# Tuning a minibinder against an archaeal 6-pyruvoyl tetrahydropterin synthase family protein

The starting design was an 89-residue minibinder that laid its third and fourth helices against a 6-pyruvoyl tetrahydropterin synthase family protein from a Thermoplasmatota archaeon. Every structure and binding effect here is a computed estimate, with nothing measured.

Target sequence: MNSIRLELDGWEKSITFSACHILPGHEKCGRMHGHNYAIHLRIEGEPKGKGVVYDFVPIKTKLKEIAERFDHGVLIPAGSENVNIKEDEVLFEIEEDRYIFPKTDSIIMDLERTTAEYLAKYILEKIIEEMRFPDNIKAVEIGVDESRGQGAWARRELDE

Starting binder: GEEDDASDEENLKEFEALMAEVKAVDVNFAKIKKAVKRIVKRADLEATLEMMVIIVQLMKKTKDPAKRDFLRSLFSIVDSRHIELAAAQ

Predicted complex (target, then binder):
């Protein structure tokens, strides 16, 4: 049986967000900096009935909602030892440097790092938890680009 | 009734009480999860942010792997609602 791969390109579909972060221990990315991100989708499956594999509309809407939540925010890895989330603010400490962000500007995420790899996995898990995939769908992939042509992908096989 | 329009303050107090139950020796995870799902349906954007902060703070103080995994599942529920509410603004 032939499997079909469907793709949504986040740059072309405006599934994008601007955000900043800090990556402790990285040579260049250990300073506060930002990216324009794009979220990509690949769905792999077999056609049903009239040759349709999957209806993109609900999942595209969900991905845009996720992008909007991250947009103009500071990505905060709640699982990082460098991060201390207080009542009114988020404290990010690296050696002698202290960064203090308003809680409302902070995108609190249940992950240890905000690299493209971790973001892709994080978004993929949300899609898997929130969306329904009929049994003709074999795999779902989320890509996260930090710039055009540079990013990471996460994949989930659905029949295990 | 009054229960249909519970204040954000009352919702947050109920949520905090549920988080205190997670700290207990005998924890009924299913009961707590069901209650959290009800509370988040009534929460506004600010309340869901507060709930996420409370969960993360508790996770950092919790060593029990089963309780940490449970708290992660609660965080996901609240976070998904928060995303939904943010999109509605």
């Amino acid at each position: 049986m032939n499997s079909i791969r469907l793709e949504l390109d986040g740059w072309e579909k405006s599934i994008t967000f601007s955000a900043c972060h800090i990556l402790p221990g990285h040579e260049k990315c250990g300073r506060m900096h930002g990216h324009n991100y794009a979220i990509h989708l690949r769905i792999e499956g077999e056609p049903k009935g009239k040759g349709v594999v999957y209806d993109f509309v609900p999942i595209k809407t969900k991905l845009k909602e996720i992008a909007e939540r991250f947009d103009h925010g500071v990505l905060i890895p709640a699982g990082s030892e460098n991060v201390n989330i207080k009542e009114d603010e988020v404290l990010f400490e690296i050696e002698e440097d202290r960064y203090i962000f308003p809680k409302t500007d902070s995108i609190i995420m249940d992950l240890e790092r905000t690299t493209a790899e971790y973001l892709a996995k994080y978004i993929l898990e949300k899609i898997i938890e929130e969306m329904r995939f009929p049994d003709n769908i074999k795999a779902v992939e989320i890509g996260v680009d930090e710039s055009r042509g540079q990013g990471a992908w996460a994949r989930r096989e659905l029949d295990e | 009734g009054e229960e249909d329009d519970a204040s954000d303050e009352e919702n947050l107090k109920e949520f905090e009480a549920l988080m205190a139950e997670v700290k207990a020796v005998d924890v009924n995870f299913a009961k707590i999860k069901k209650a959290v799902k009800r509370i988040v349906k009534r929460a506004d954007l600010e309340a869901t942010l507060e709930m996420m902060v409370i969960i993360v703070q508790l996770m950092k103080k919790t060593k029990d792997p089963a309780k940490r995994d449970f708290l992660r599942s609660l965080f996901s529920i609240v976070d998904s609602r928060h995303i939904e509410l943010a999109a509605a603004q």

On helix 3, Leu49, Val53 and Val56 covered the target's Ala78, Ile85, Lys103 and Thr104. The binder's Glu50 paired with target Lys103, while Gln57 and Lys60 hydrogen-bonded to target backbone. On helix 4, Phe75 rested on target Ile108, Met109 and Asp110, Asp79 engaged target Tyr122 and Lys126, and Ile83 lay among target Glu65, Ile66, Arg69 and Lys126.

Each mutant was built from the best binder so far, the incumbent, and compared with it.

## 1. Positions 50 and 52

Relative to the starting design, changing glutamate 50 to arginine and methionine 52 to glutamine made the predicted interaction far weaker. No reliable pose emerged. Met52 had only grazed target Arg69, so the likelier culprit was Arg50, which turned a salt bridge with target Lys103 into a meeting of like charges.

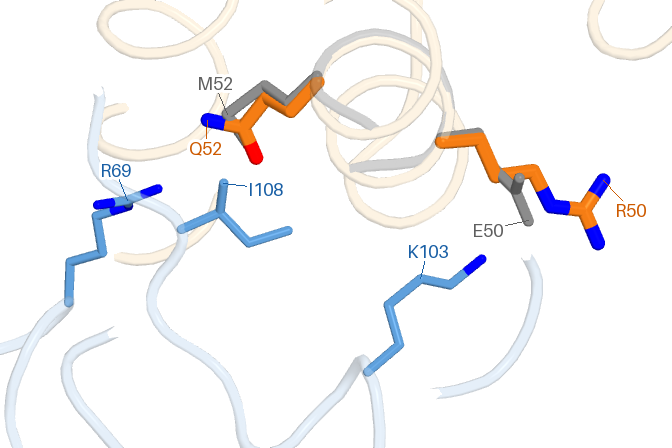
Glutamate 50 to arginine and methionine 52 to glutamine, overlaid on the earlier pose, with old side chains gray, new ones orange, and target Arg69, Lys103 and Ile108 blue. Each close-up shows one of several predicted models, with close polar atoms joined by dashes; the description keeps to bonds found in a majority of the models.

## 2. Positions 49 and 57

The binder was altered by changing leucine 49 to glutamine and glutamine 57 to asparagine. Its modelled grip tightened, and this mutant became the incumbent. Gln49 traded packing for a hydrogen bond to the backbone of target Lys103, while the shorter Asn57 still reached the backbone of target Ile85. Satisfying exposed backbone may have outweighed some packing lost by the binder's Val53 and Val56.

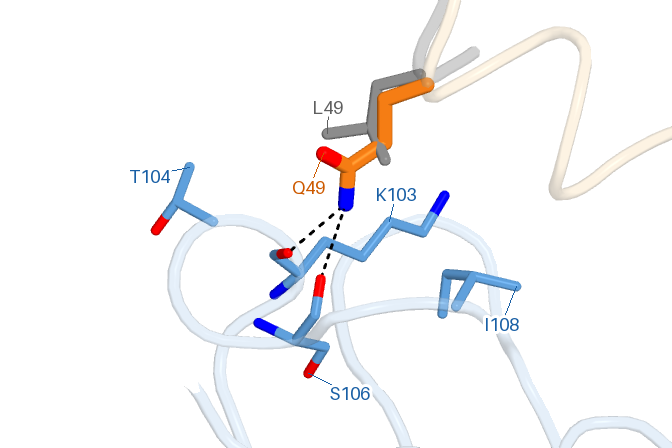
Leucine 49 to glutamine, beside target Lys103, Thr104, Ser106 and Ile108.

## 3. Positions 72 and 84

Changing arginine 72 to histidine and glutamate 84 to lysine was predicted to leave the binder holding more tightly, and both were kept. His72 replaced a salt bridge to target Asp110 with a hydrogen bond, and position 84 made no lasting contact in either form. These contacts did not explain the gain.

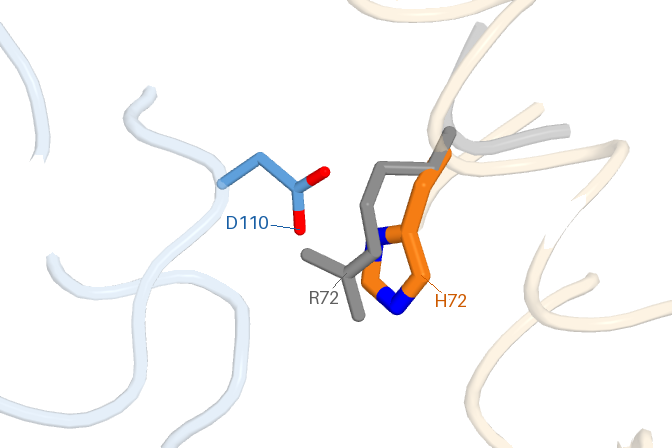
Arginine 72 to histidine, beside target Asp110.

## 4. Positions 25 and 86

For computed binding, changing valine 25 to serine and alanine 86 to valine was beneficial, and both were carried forward. Ser25 sat in a loop without steady target contact, and Val86 only brushed target Glu68 and Arg69. Elsewhere, Met59 settled onto target Asp110 and Ser76 gained a hydrogen bond to target Lys126, so the benefit may have been indirect.

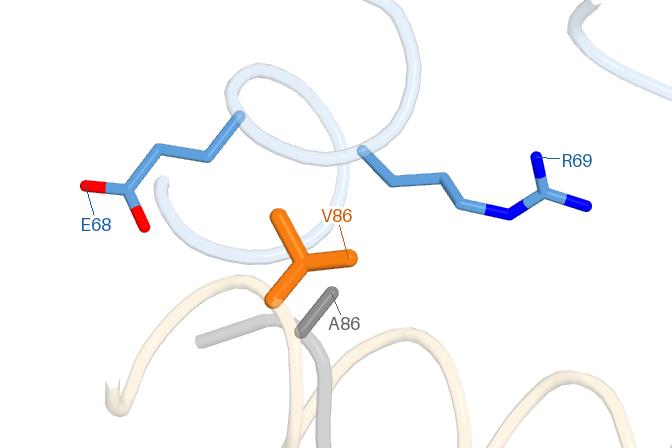
Alanine 86 to valine, beside target Glu68 and Arg69.

## 5. Positions 79 and 87

What changing aspartate 79 to glutamate and alanine 87 to leucine produced was weaker predicted binding, so the incumbent stayed. Glu79 kept the links to target Arg69, Tyr122 and Lys126, and Leu87 added packing on target Glu68. However, Met59 left target Asp110 and Ile83 left target Lys126. The longer side chains perhaps propped the helices away.

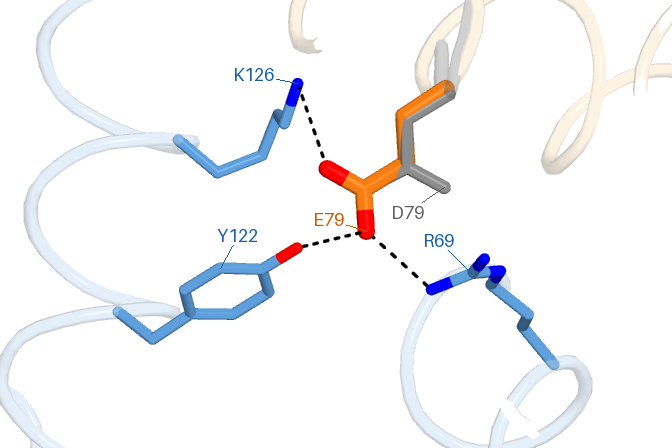
Aspartate 79 to glutamate, among target Arg69, Tyr122 and Lys126.

## 6. Positions 75 and 87

Relative to the incumbent, changing phenylalanine 75 to leucine and alanine 87 to valine made the modelled interaction far weaker. Leu75 touched target Asp110 but no longer Ile108 or Met109. Position 87 moved from target Glu65 to Lys62, Ile66 and Glu130, suggesting that helix 4 had slipped. Losing the broad aromatic ring could account for that, though the replacements were not tested apart.

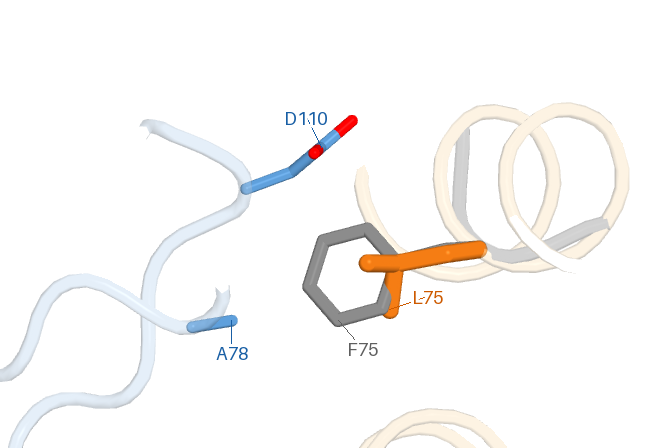
Phenylalanine 75 to leucine, with the old binder overlaid on the new pose near target Ala78 and Asp110.

## 7. Positions 53 and 57

This mutant took valine 53 to phenylalanine and asparagine 57 to aspartate. Its predicted grip loosened greatly. Both positions lost target Ile85, and Phe53 merely skimmed target Thr61. The ring may have been too bulky for the valine's place, and aspartate, unlike asparagine, cannot donate a side-chain hydrogen bond to a backbone carbonyl.

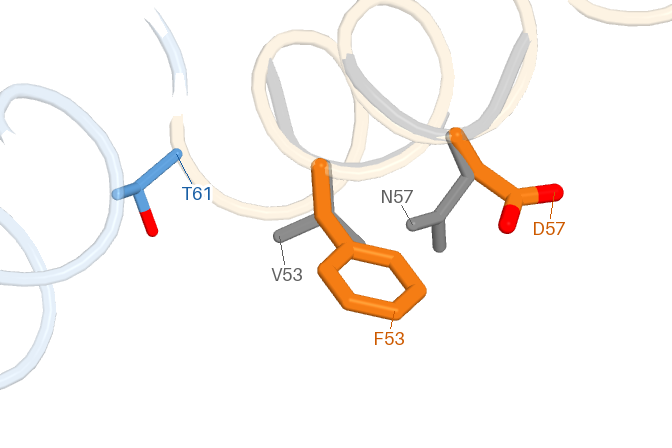
Valine 53 to phenylalanine and asparagine 57 to aspartate, with the old binder overlaid on the new pose near target Thr61.

## 8. Positions 57 and 76

Changing asparagine 57 to tyrosine and serine 76 to tyrosine left the binder, by prediction, holding far less tightly. It could not be placed with confidence. Asn57 had bonded to the backbone of target Ile85, and Ser76 to target Lys126 and Glu129. Such close polar contacts probably left little room for rings.

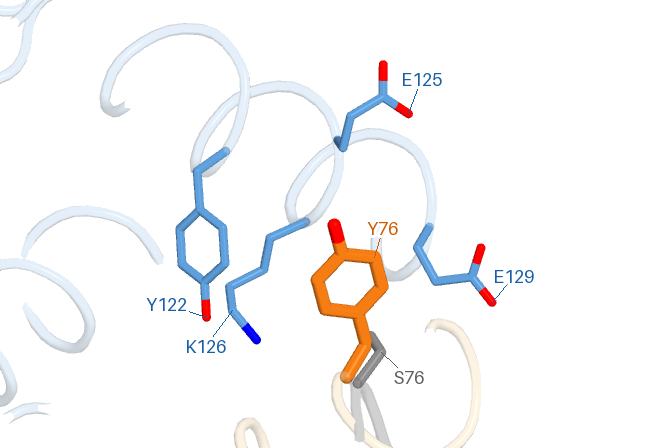
Serine 76 to tyrosine, with target Tyr122, Glu125, Lys126 and Glu129.

## 9. Positions 52 and 82

For predicted binding, changing methionine 52 to glutamine and histidine 82 to aspartate was essentially inconsequential, and neither was kept. Asp82 gained a salt bridge to target Arg69, but Gln52 barely reached that arginine, on which the methionine had rested. Gln49 also lost its bond to target Lys103, and Val56 its contact with target Ile108. Gains and losses plausibly cancelled.

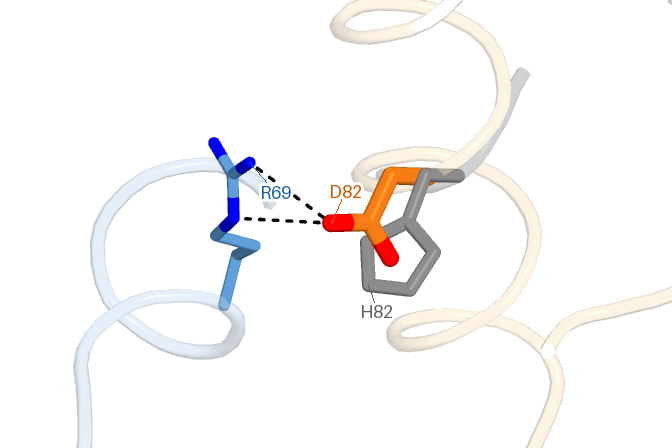
Histidine 82 to aspartate, beside target Arg69.

## 10. Positions 60 and 75

Changing lysine 60 to glutamate and phenylalanine 75 to tyrosine produced far weaker computed binding. The lysine had hydrogen-bonded to the backbone of target Ala78, Ser80 and Val83, a donor role that glutamate cannot fill. The binder adopted a different pose, with Tyr75 against the target's Val57, Lys60 and Thr61. Either replacement could have contributed.

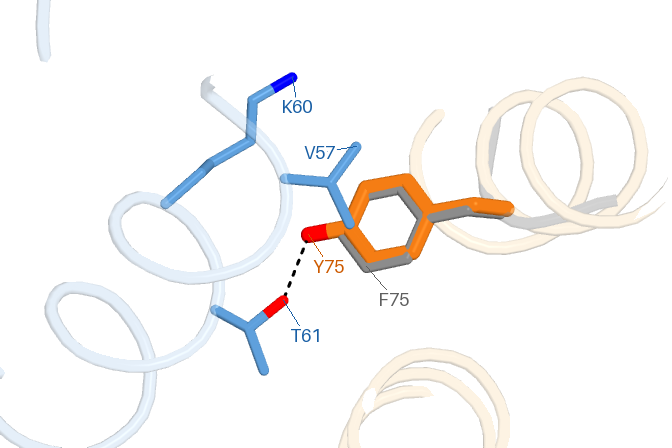
Phenylalanine 75 to tyrosine, with the old binder overlaid on the new pose near target Val57, Lys60 and Thr61.

## 11. Positions 52 and 75

Against the incumbent, changing methionine 52 to tyrosine and phenylalanine 75 to tyrosine made the predicted interaction far weaker. Yet both tyrosines hydrogen-bonded to target Arg69, and Tyr75 also bonded to target Tyr122 and the backbone of Ile108 and Asp110. Packing on target Ile108 was lost at position 75, as was the contact of Ile83 with target Lys126. The new bonds may not have repaid the cost of burying hydroxyl groups.

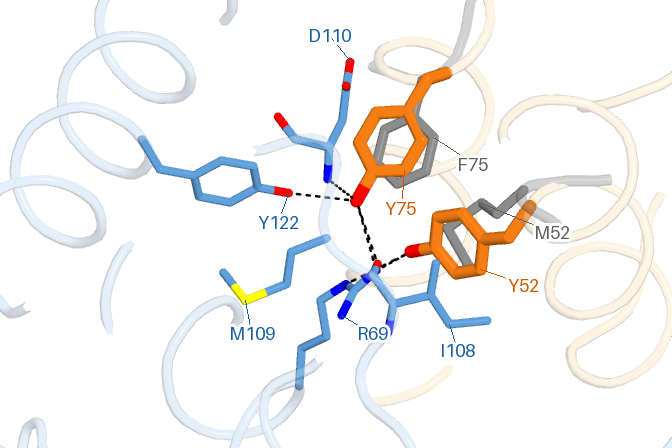
Methionine 52 to tyrosine and phenylalanine 75 to tyrosine, among target Arg69, Ile108, Met109, Asp110 and Tyr122.

## 12. Positions 75 and 83

The binder was altered by changing phenylalanine 75 to leucine and isoleucine 83 to methionine. Its modelled grip slackened sharply, and no trustworthy pose remained. Both original residues had packed broadly, Phe75 around target Met109 and Ile83 between target Glu65 and Lys126. Reshaping them together probably cost helix 4 its seat.

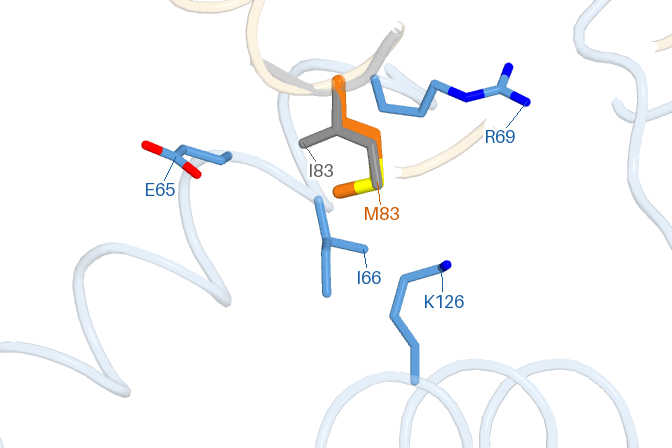
Isoleucine 83 to methionine, overlaid on the earlier pose among target Glu65, Ile66, Arg69 and Lys126.

## 13. Positions 82 and 86

Changing histidine 82 to tyrosine and valine 86 to aspartate was predicted to leave the binder holding much less tightly. Without a dependable pose, the cause was uncertain. Tyr82 may have crowded target Arg69, or Asp86 may have been repelled by target Glu68.

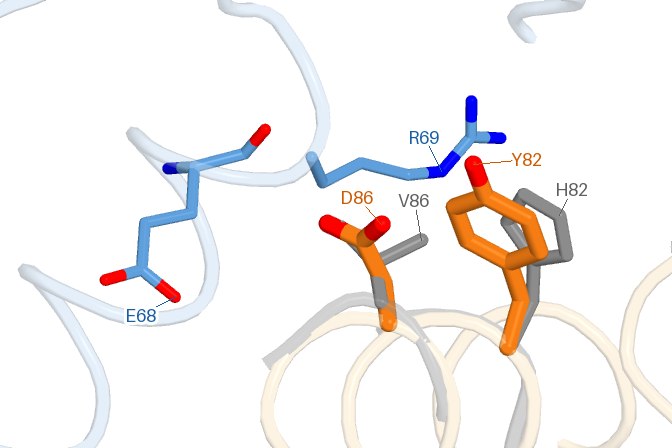
Histidine 82 to tyrosine and valine 86 to aspartate, overlaid on the earlier pose beside target Glu68 and Arg69.

## 14. Positions 75 and 86

For modelled binding, changing phenylalanine 75 to tyrosine and valine 86 to leucine was very harmful. Tyr75 again exchanged packing on target Ile108 for hydrogen bonds, while Leu86 leaned on target Arg69. Ser76 lost its bond to target Lys126, and Ile83 left target Ile66. Tyrosine at 75 had now fared badly with different companions, which suggested, without proving, that its hydroxyl was unwelcome.

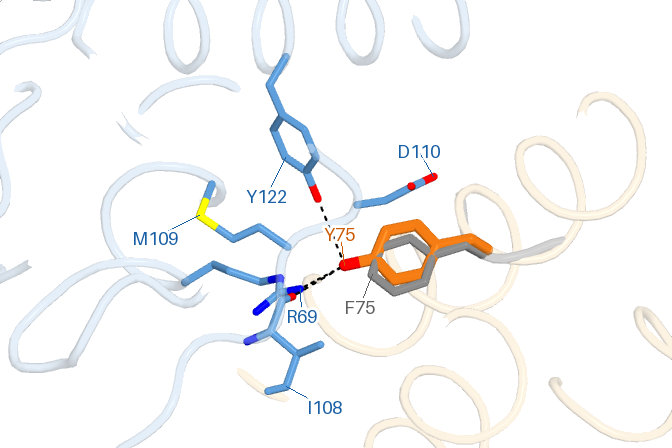
Phenylalanine 75 to tyrosine, among target Arg69, Ile108, Met109, Asp110 and Tyr122.

## 15. Positions 59 and 82

What changing methionine 59 to lysine and histidine 82 to methionine produced was tighter predicted binding, and both were kept. Lys59 preserved the packing on target Asp110 and added a salt bridge, as a long chain with a charged tip can. Met82 still lay against target Arg69, and His72 now also reached target Glu125, though Ile83 lost target Ile66. The salt bridge was a plausible contributor but was not tested alone.

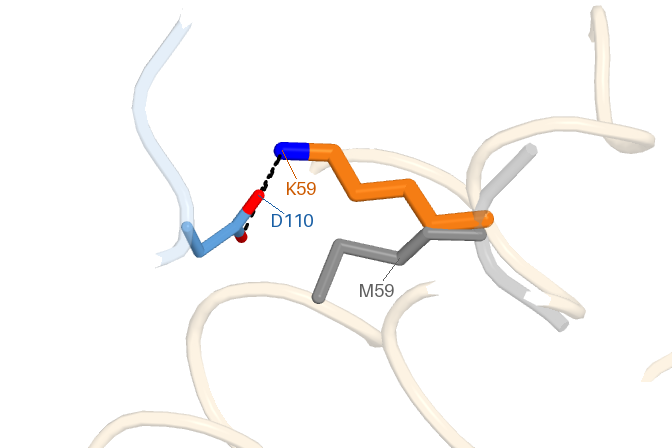
Methionine 59 to lysine, beside target Asp110.

## The resulting design

The best design was mutant 15, which also carried the replacements from mutants 2, 3 and 4. It was predicted to bind far better than the start, with a confidently modelled interface.

Final binder: GEEDDASDEENLKEFEALMAEVKASDVNFAKIKKAVKRIVKRADLEATQEMMVIIVNLKKKTKDPAKRDFLHSLFSIVDSRMIKLVAAQ

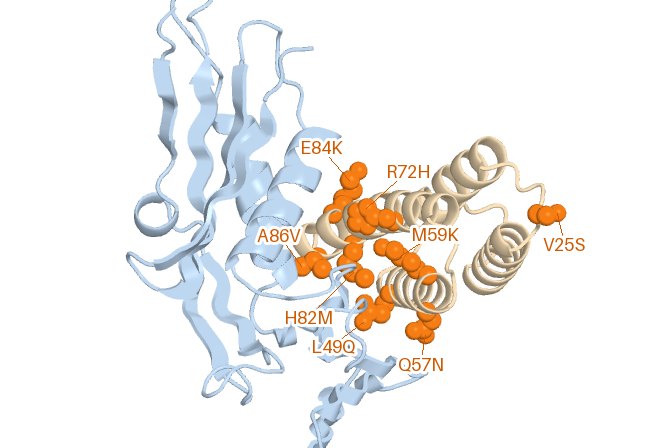
The whole final complex, with the target pale blue, the binder pale orange and side chains that differ from the start as orange spheres.

## What this target wants

On helix 3, the predictions favored side chains that hydrogen-bond to target backbone: Gln49 to Lys103, Asn57 to Ile85, and Lys60 to Ala78, Ser80 and Val83. Compact valines at 53 and 56 supplied packing, while Glu50 and Lys59 complemented the charges of target Lys103 and Asp110.

On helix 4, they favored Phe75 on target residues 108 to 110, with Ile83 as another hydrophobic support. Around these, the modest polar side chains of His72, Ser76, Asp79 and Ser80 met the target's Arg69, Asp110 and helix from Tyr122 to Glu130. Met82, Val86 and Ala87 covered target Arg69, Glu68 and Glu65.

The predictions disfavored mutants with reversed charges at 50 or 60, rings at 53, 57 or 76, acids at 57 or 86, larger residues at 79 or 87, or leucine or tyrosine at 75. Because replacements always came in pairs, each single-position preference is an inference. Added hydrogen bonds and salt bridges were no guarantee of better predicted binding, particularly when existing packing gave way.